Client: The target is citrate lyase acyl carrier protein, from bacteria: MELKVAAVAGTTDKNDIFISIEPSSQGIEISLKSKVMEQFGDNIRETIENTLKDMGISSAKIEAEDNGAVEVVIMSRVQTAVMRSAQSTKYIWK

The starting nanobody, numbered sequentially along its chain, is: EVQLVESGGGVVQPGGSLRLSCVASRIDVSRYIMAWYRQTPGNQRDWLATIDAGGNLEYADSVKGRFTVSRDNAKNTVYLQMNSLRPEDTALYYCRDFRYNYWGQGTLVTVSS

A model of the two together, with the target as the first chain:
Amino acid sequence: MELKVAAVAGTTDKNDIFISIEPSSQGIEISLKSKVMEQFGDNIRETIENTLKDMGISSAKIEAEDNGAVEVVIMSRVQTAVMRSAQSTKYIWK
Amino acid sequence: EVQLVESGGGVVQPGGSLRLSCVASRIDVSRYIMAWYRQTPGNQRDWLATIDAGGNLEYADSVKGRFTVSRDNAKNTVYLQMNSLRPEDTALYYCRDFRYNYWGQGTLVTVSS
């Protein structure tokens, strides 16, 4: 899957994560801000990275602002942002 | 180099409406993520709304249903239509470009009886 344009998903509201993504040629770069950074920052970063890998994205610039999102919310926002950036409706779950 | 100029702020009564404009120079608003933020007295800037290159919109819960983002690519301008304004909407409103992280100077909105 190829990223084409900058895209966003999610909000900065409580229990959500705001994801912005743009195409890059420099591998995966994640800038993370989180209210739980010290305790869960590595887990959040890993969830973002694994979701990108599972979708076949090897290069992207991500800006993420987490306000207490659980893992399934993080995965969902990243998936949505990737699909919006790739301008694709062809991604099939399962 | 990139310039973002907000306008349209003013004083309005509760329940009123305003439309803010963000005119961009040297960046194409249709190709990048553009967002609106506001800063209330004593607080950091809060994200309100985003429009991405594909036209996808996201809103903070506090403004969802009352504020609408749109853009006019011919005028290279992003708008924030604010309806049903409340005193807590009083703030300095900024637009932001996510590509180069430029901010405008802000436009002041005061909602007061």
């Amino acid at each position: 899957m190829e990223l084409k344009v900058a895209a966003v998903a999610g909000t900065t509201d409580k229990n959500d994560i705001f994801i912005s993504i743009e195409p890059s040629s420099q591998g995966i770069e994640i800038s993370l801000k989180s209210k739980v950074m010290e305790q869960f920052g590595d887990n959040i970063r890993e969830t973002i990275e694994n979701t990108l890998k599972d979708m076949g994205i090897s290069s992207a610039k991500i800006e993420a602002e987490d306000n207490g999102a659980v893992e399934v919310v993080i995965m969902s926002r990243v998936q949505t942002a990737v699909m919006r950036s790739a301008q694709s409706t062809k991604y099939i779950w399962k | 180099e990139v310039q973002l100029v907000e306008s349209g702020g003013g004083v309005v009564q509760p329940g009123g409406s305003l439309r803010l404009s963000c005119v961009a120079s040297r960046i194409d608003v249709s190709r990048y993520i553009m967002a609106w933020y506001r800063q209330t007295p004593g607080n950091q800037r809060d994200w309100l709304a985003t429009i991405d290159a594909g036209g996808n919109l996201e809103y903070a819960d506090s403004v969802k249903g009352r504020f609408t983002v749109s853009r006019d690519n011919a005028k290279n301008t992003v708008y924030l239509q604010m309806n049903s304004l409340r005193p807590e909407d009083t703030a300095l409103y900024y637009c932001r470009d996510f590509r180069y992280n430029y901010w405008g100077q802000g436009t002041l909105v005061t909602v007061s009886s």

Consultant: All structures and outcomes discussed here are computed predictions, and none is a laboratory measurement.

Client: What does F98M, in the binder's CDR3, do?

Consultant: It is predicted to impair binding severely. F98 rests against the target's strand residues F18 and S20, whereas the methionine candidate cannot be placed reliably on the target. A flexible chain may be a poor substitute for a flat ring here.

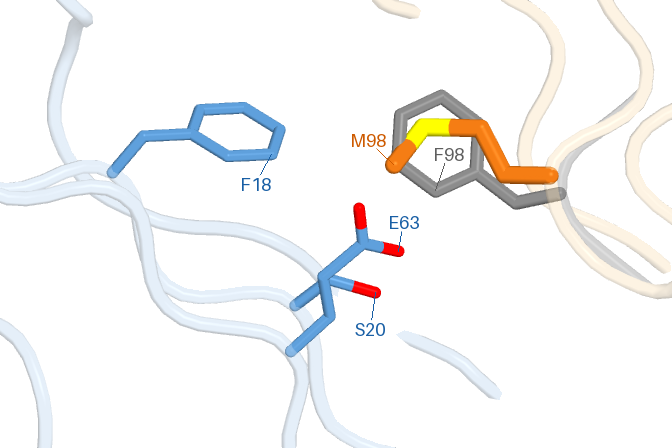
F98M near target F18, S20 and E63, with the old side chain gray, the new one orange and target residues blue. Each close-up shows one of several predicted models, with close polar atoms joined by dashes; the description keeps to bonds found in a majority of the models.

Client: And T50S, in CDR2?

Consultant: This candidate is expected to be a stronger binder and becomes the reference, the design that carries forward. Both side chains only graze target V8 and F18. Serine keeps the hydroxyl and drops a methyl, which might ease the fit, but the contacts show no clear cause.

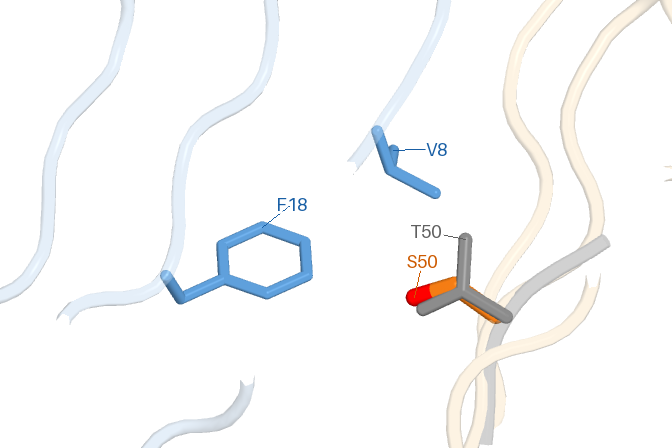
T50S beside target V8 and F18.

Client: How about R96K, in CDR3?

Consultant: Predicted binding is about the same, so the reference stays. Arginine forms a salt bridge with target E63, while lysine finds no lasting partner, and binder F98 also loses its packing against E63. That salt bridge seems dispensable.

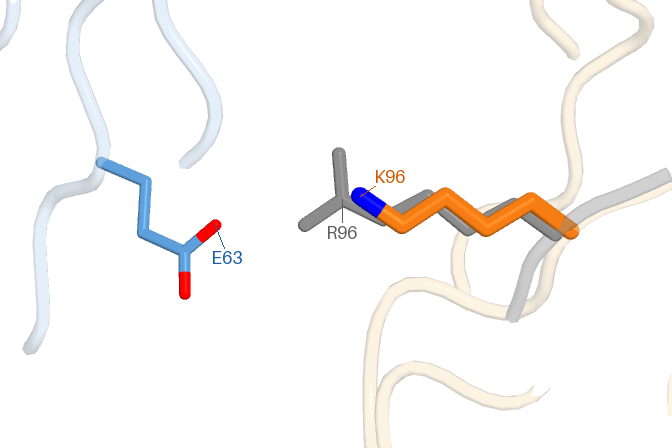
R96K with target E63.

Client: What happens with N56K, in CDR2?

Consultant: A much weaker binder is expected. N56 lies against R84 on the target's helix, and with lysine no dependable binding arrangement emerges. Repulsion between positive charges is a plausible cause.

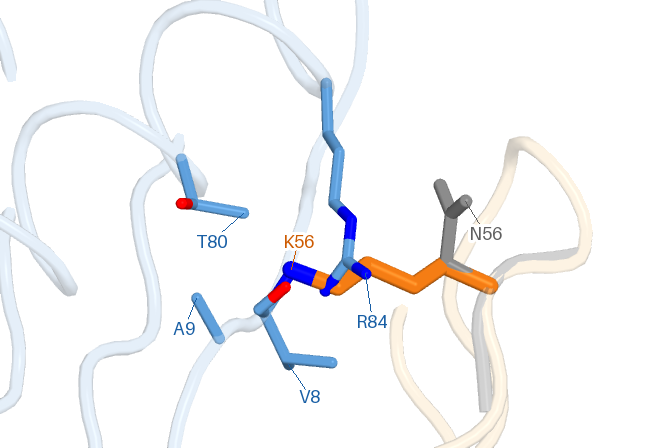
N56K overlaid on the reference pose, near target V8, A9, T80 and R84.

Client: Suppose D52T, E58L and R96E come together?

Consultant: They are predicted to impair binding greatly, and the complex becomes uncertain. In the reference, binder D52 and E58 hydrogen-bond to the backbone of target V8 and G10, and E58 also pairs with R84. Leucine can do neither of E58's polar jobs, and E96 could repel target E63, but no single mutation can be blamed.

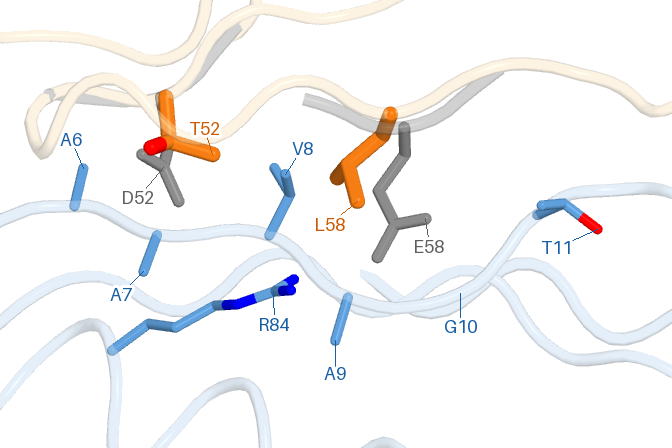
E58L and D52T overlaid on the reference pose, along target A6 to T11 and R84.

Client: What about S50T, N56G and E58F?

Consultant: This combination is expected to be a far weaker binder, with no trustworthy placement. It undoes the serine mutation, removes the side chain lying against target R84, and swaps the glutamate that bonds to G10 and R84 for a nonpolar ring. Any of these could contribute.

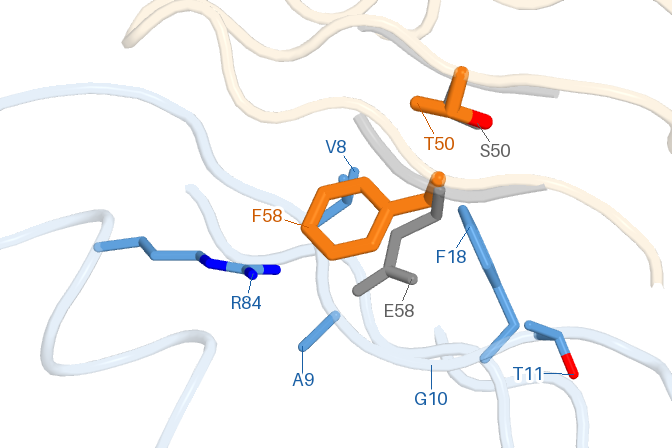
E58F and S50T overlaid on the reference pose, near target V8, G10, F18 and R84.

Client: How does N101R, in CDR3, fare?

Consultant: It is predicted to impair binding sharply. N101 only brushes target E63, and although arginine could in principle pair with that acid, the candidate has no convincing docked position. So faint a contact does not explain the loss.

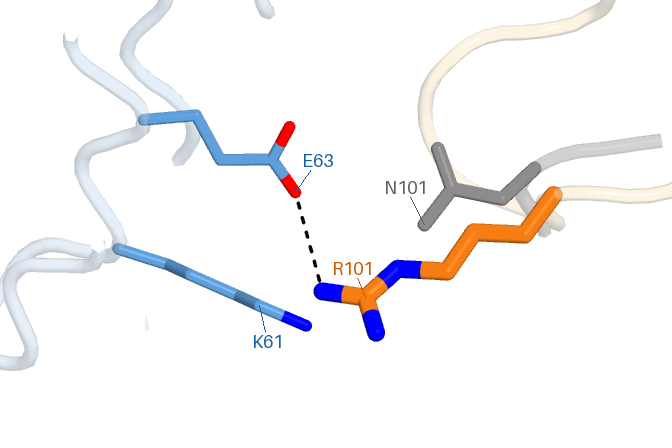
N101R near target K61 and E63.

Client: And R99K, in the same loop?

Consultant: Binding is predicted to be essentially unchanged, and arginine stays. Lysine keeps the salt bridge to target E22, though not arginine's additional packing against it. Either positive side chain appears to suit this strand residue.

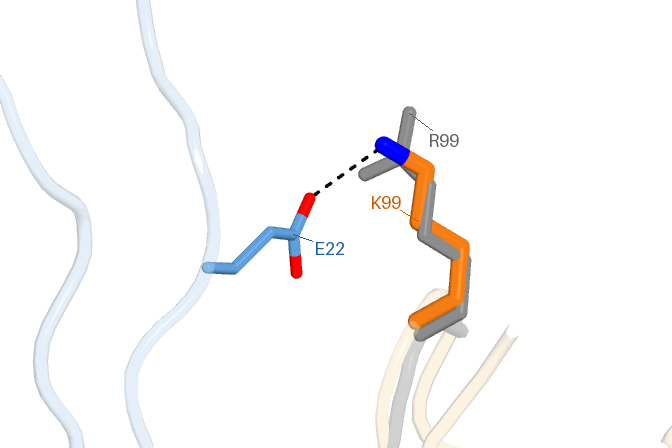
R99K with target E22.

Client: What of D52Y, A53E and Y59Q, all in CDR2?

Consultant: Expect a much weaker binder, one that cannot be docked with confidence. In the reference, D52 nestles against target A7 and V8, A53 touches V5 and makes a backbone hydrogen bond with A6, and Y59 skims T11 and D13. Larger residues at 52 and 53 may crowd this close approach, though their effects are not separated.

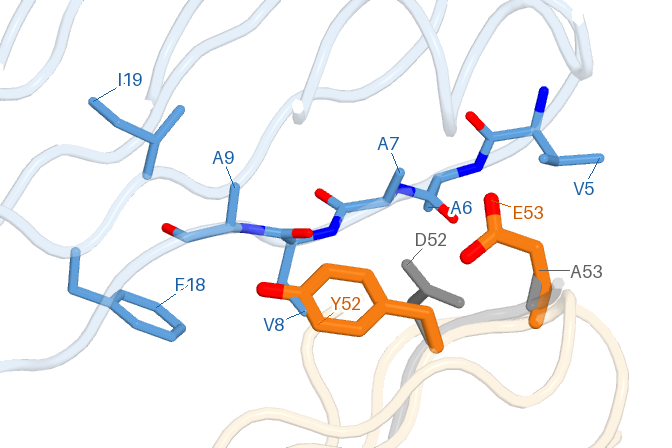
D52Y and A53E overlaid on the reference pose, near target V5 to A9 and F18.

Client: What does N101T give?

Consultant: A large impairment of binding is predicted, again without a reliable complex. Since both a long charged residue and a small neutral one do poorly, asparagine may support the shape of CDR3. Its faint contact with target E63 offers little explanation.

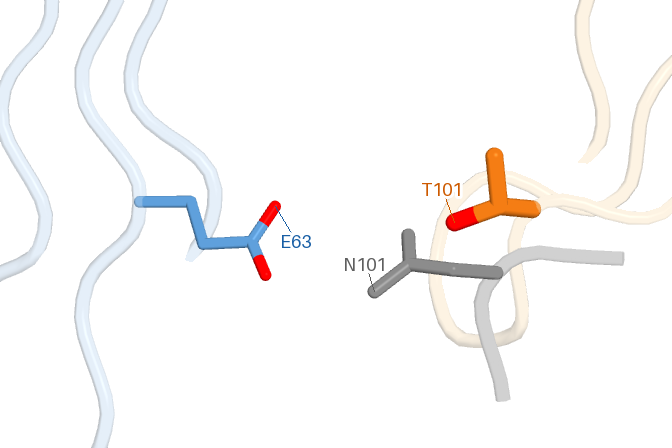
N101T with target E63.

Client: What if R31Y and Y32H, in CDR1, accompany F98H?

Consultant: Together they are predicted to improve binding, and all three enter the reference. Y31 lightly touches target A6, where arginine had no stable contact, and position 32 has no persistent partner before or after. H98 still packs against target F18, loses the packing on S20, and now hydrogen-bonds to E63. A ring with polar nitrogens plausibly suits that mixed surface, but the gain belongs to the set.

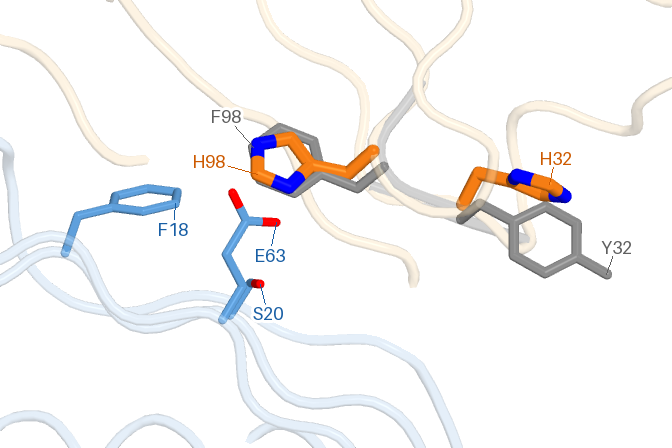
F98H and Y32H, with target F18, S20 and E63.

Client: How about I33P, D52A and E58D?

Consultant: The candidate is expected to be a far weaker binder, and its position on the target is unresolved. Binder I33 normally covers target A6, A7 and V8. Proline could distort CDR1, alanine cannot make D52's side-chain hydrogen bond, and aspartate may be too short to reach G10 and R84. Their individual shares are unknown.

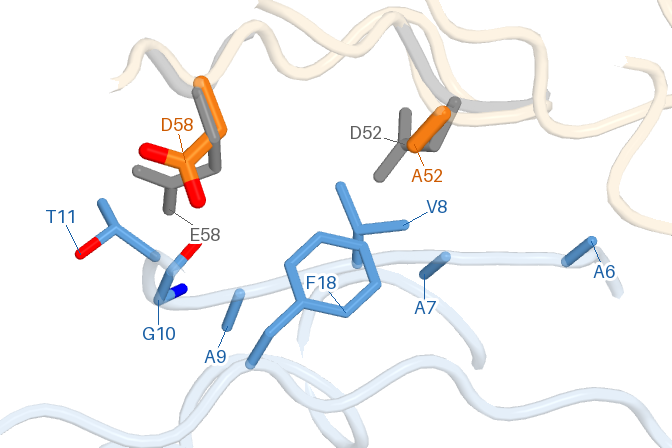
E58D and D52A overlaid on the reference pose, near target A6 to T11 and F18.

Client: And N56G by itself?

Consultant: It is predicted to impair binding substantially. Glycine gives up the packing against target R84, and binder R96 loses its salt bridge with E63 too. Since that bridge seemed dispensable earlier, the missing side chain or a looser CDR2 is the likelier cause.

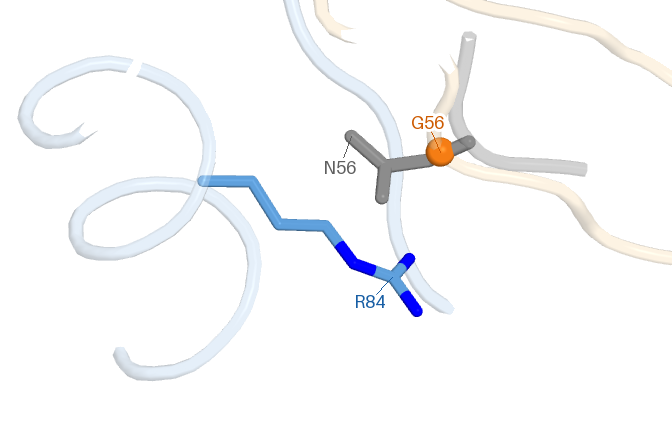
N56G with target R84.

Client: What comes of Y31E, D52Q and G54T?

Consultant: A much weaker binder is expected, with no credible bound arrangement. Binder Y31 and G54 both sit lightly against target A6, while D52 bonds to the V8 backbone. Extra bulk at 52 and 54 could disrupt that fit, though the new charge at 31 may also matter.

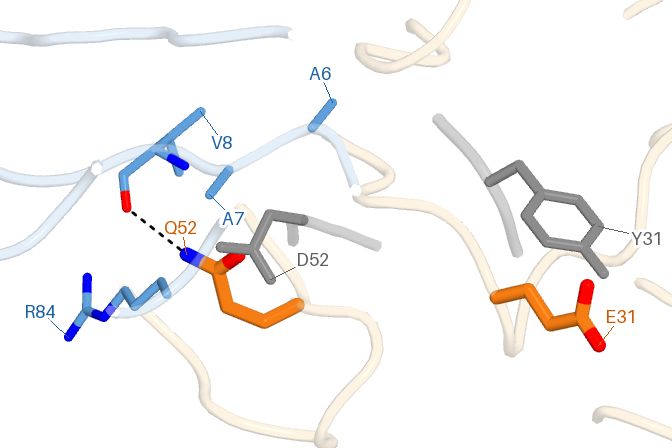
D52Q and Y31E with target A6, A7, V8 and R84.

Client: How do N56Y, Y59F and R96K do together?

Consultant: This candidate is expected to be a stronger binder, so it takes over as the reference. Y56 packs against target R84 as asparagine did, and an aromatic face is a natural partner for arginine. F59 still skims T11 and D13, K96 gives up the E63 salt bridge, and binder H98 gains packing on S20. R96K was neutral alone, which points toward the other mutations without isolating either.

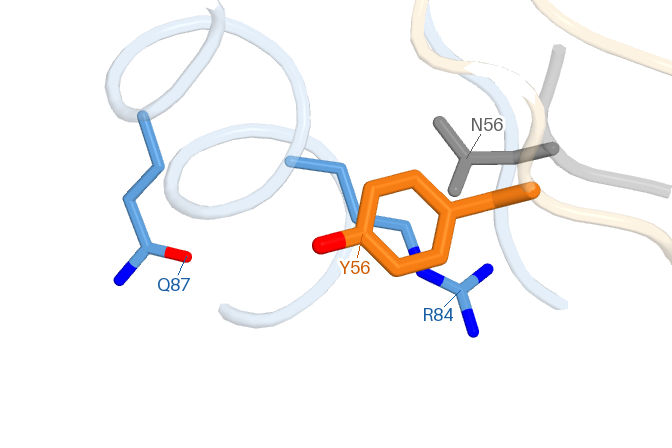
N56Y near target R84 and Q87.

Client: Then what about Y56D?

Consultant: It is predicted to impair binding heavily. The ring against target R84 is gone, and no well-defined complex remains. Opposite charge is apparently not enough: with lysine and glycine also faring poorly, this position seems to need a neutral side chain that can lie against the arginine.

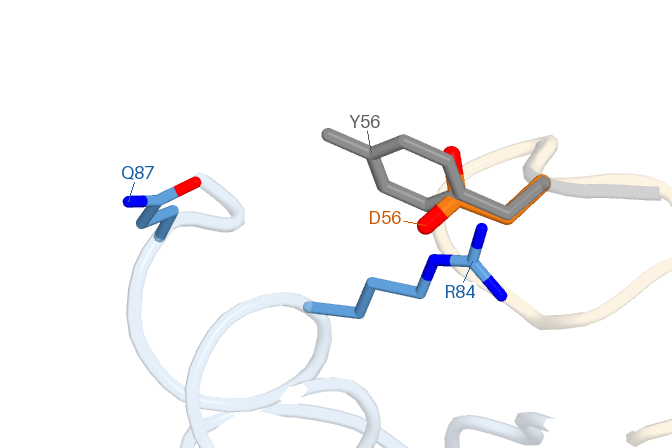
Y56D overlaid on the reference pose, near target R84 and Q87.

Client: And R99M?

Consultant: Predicted binding hardly moves, and the reference is retained. Methionine trades the salt bridge with target E22 for packing against A6, while binder H98 loses its packing on E63. The new contact may offset those losses, or the charge may simply matter little.

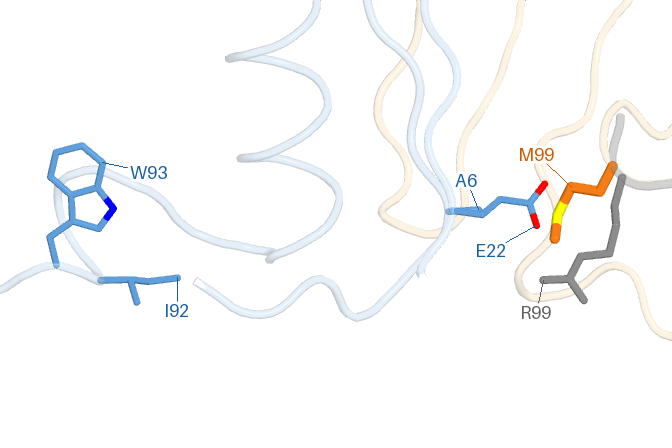
R99M near target A6, E22, I92 and W93.

Client: What does G54S, in CDR2, do?

Consultant: The candidate is expected to be a far weaker binder. Glycine grazes target V5, A6 and S88, while serine grazes V5, A6, R84 and Q87. Meanwhile the backbones of binder S30 and A53 lose their hydrogen bonds to target K90. Even a small side chain may shift this turn, a cost that relieving the repulsion between binder R71 and K90 apparently cannot repay.

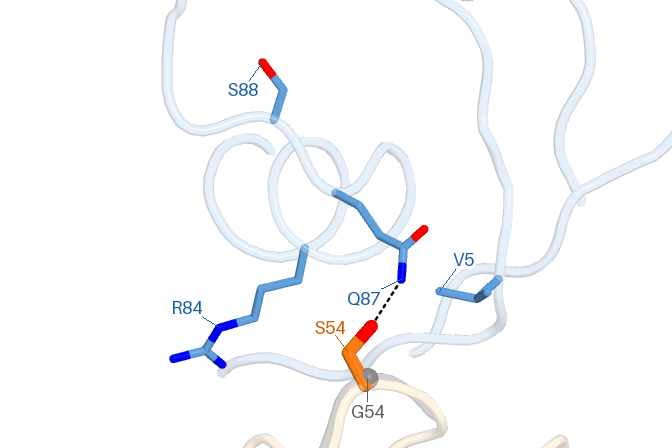
G54S near target V5, R84, Q87 and S88.

Client: Which design is best overall?

Consultant: The one carrying R31Y, Y32H, T50S, N56Y, Y59F, R96K and F98H. It is expected to be a far stronger binder than the start, and its interface is confidently predicted: EVQLVESGGGVVQPGGSLRLSCVASRIDVSYHIMAWYRQTPGNQRDWLASIDAGGYLEFADSVKGRFTVSRDNAKNTVYLQMNSLRPEDTALYYCKDHRYNYWGQGTLVTVSS

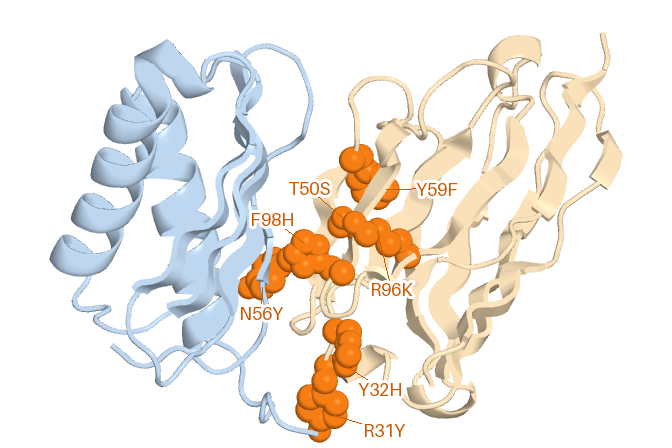
The final complex, with the target pale blue, the binder pale orange and side chains that differ from the start as orange spheres.

Client: So what does this target want from a binder?

Consultant: The predictions favor a close fit along target V5 to T12, with hydrogen bonds to its backbone. Binder I33 and W47 supply hydrophobic packing, A53 fits against V5 and A6, D52 bonds to V8, and E58 links G10 with R84. Every candidate altering 52 or 58 fares poorly, though always with other mutations present.

Around that core, they favor serine at 50, glycine at 54, asparagine at 101 and a neutral side chain such as tyrosine at 56, against target R84. A ring suits 98, with histidine reaching target S20 and E63, and Y31 packs against target K90 and I92 in the final model.

The salt bridges from binder 96 and 99 look negotiable. The changes to avoid are a charge or glycine at 56, methionine at 98, added bulk at 54, and arginine or threonine at 101.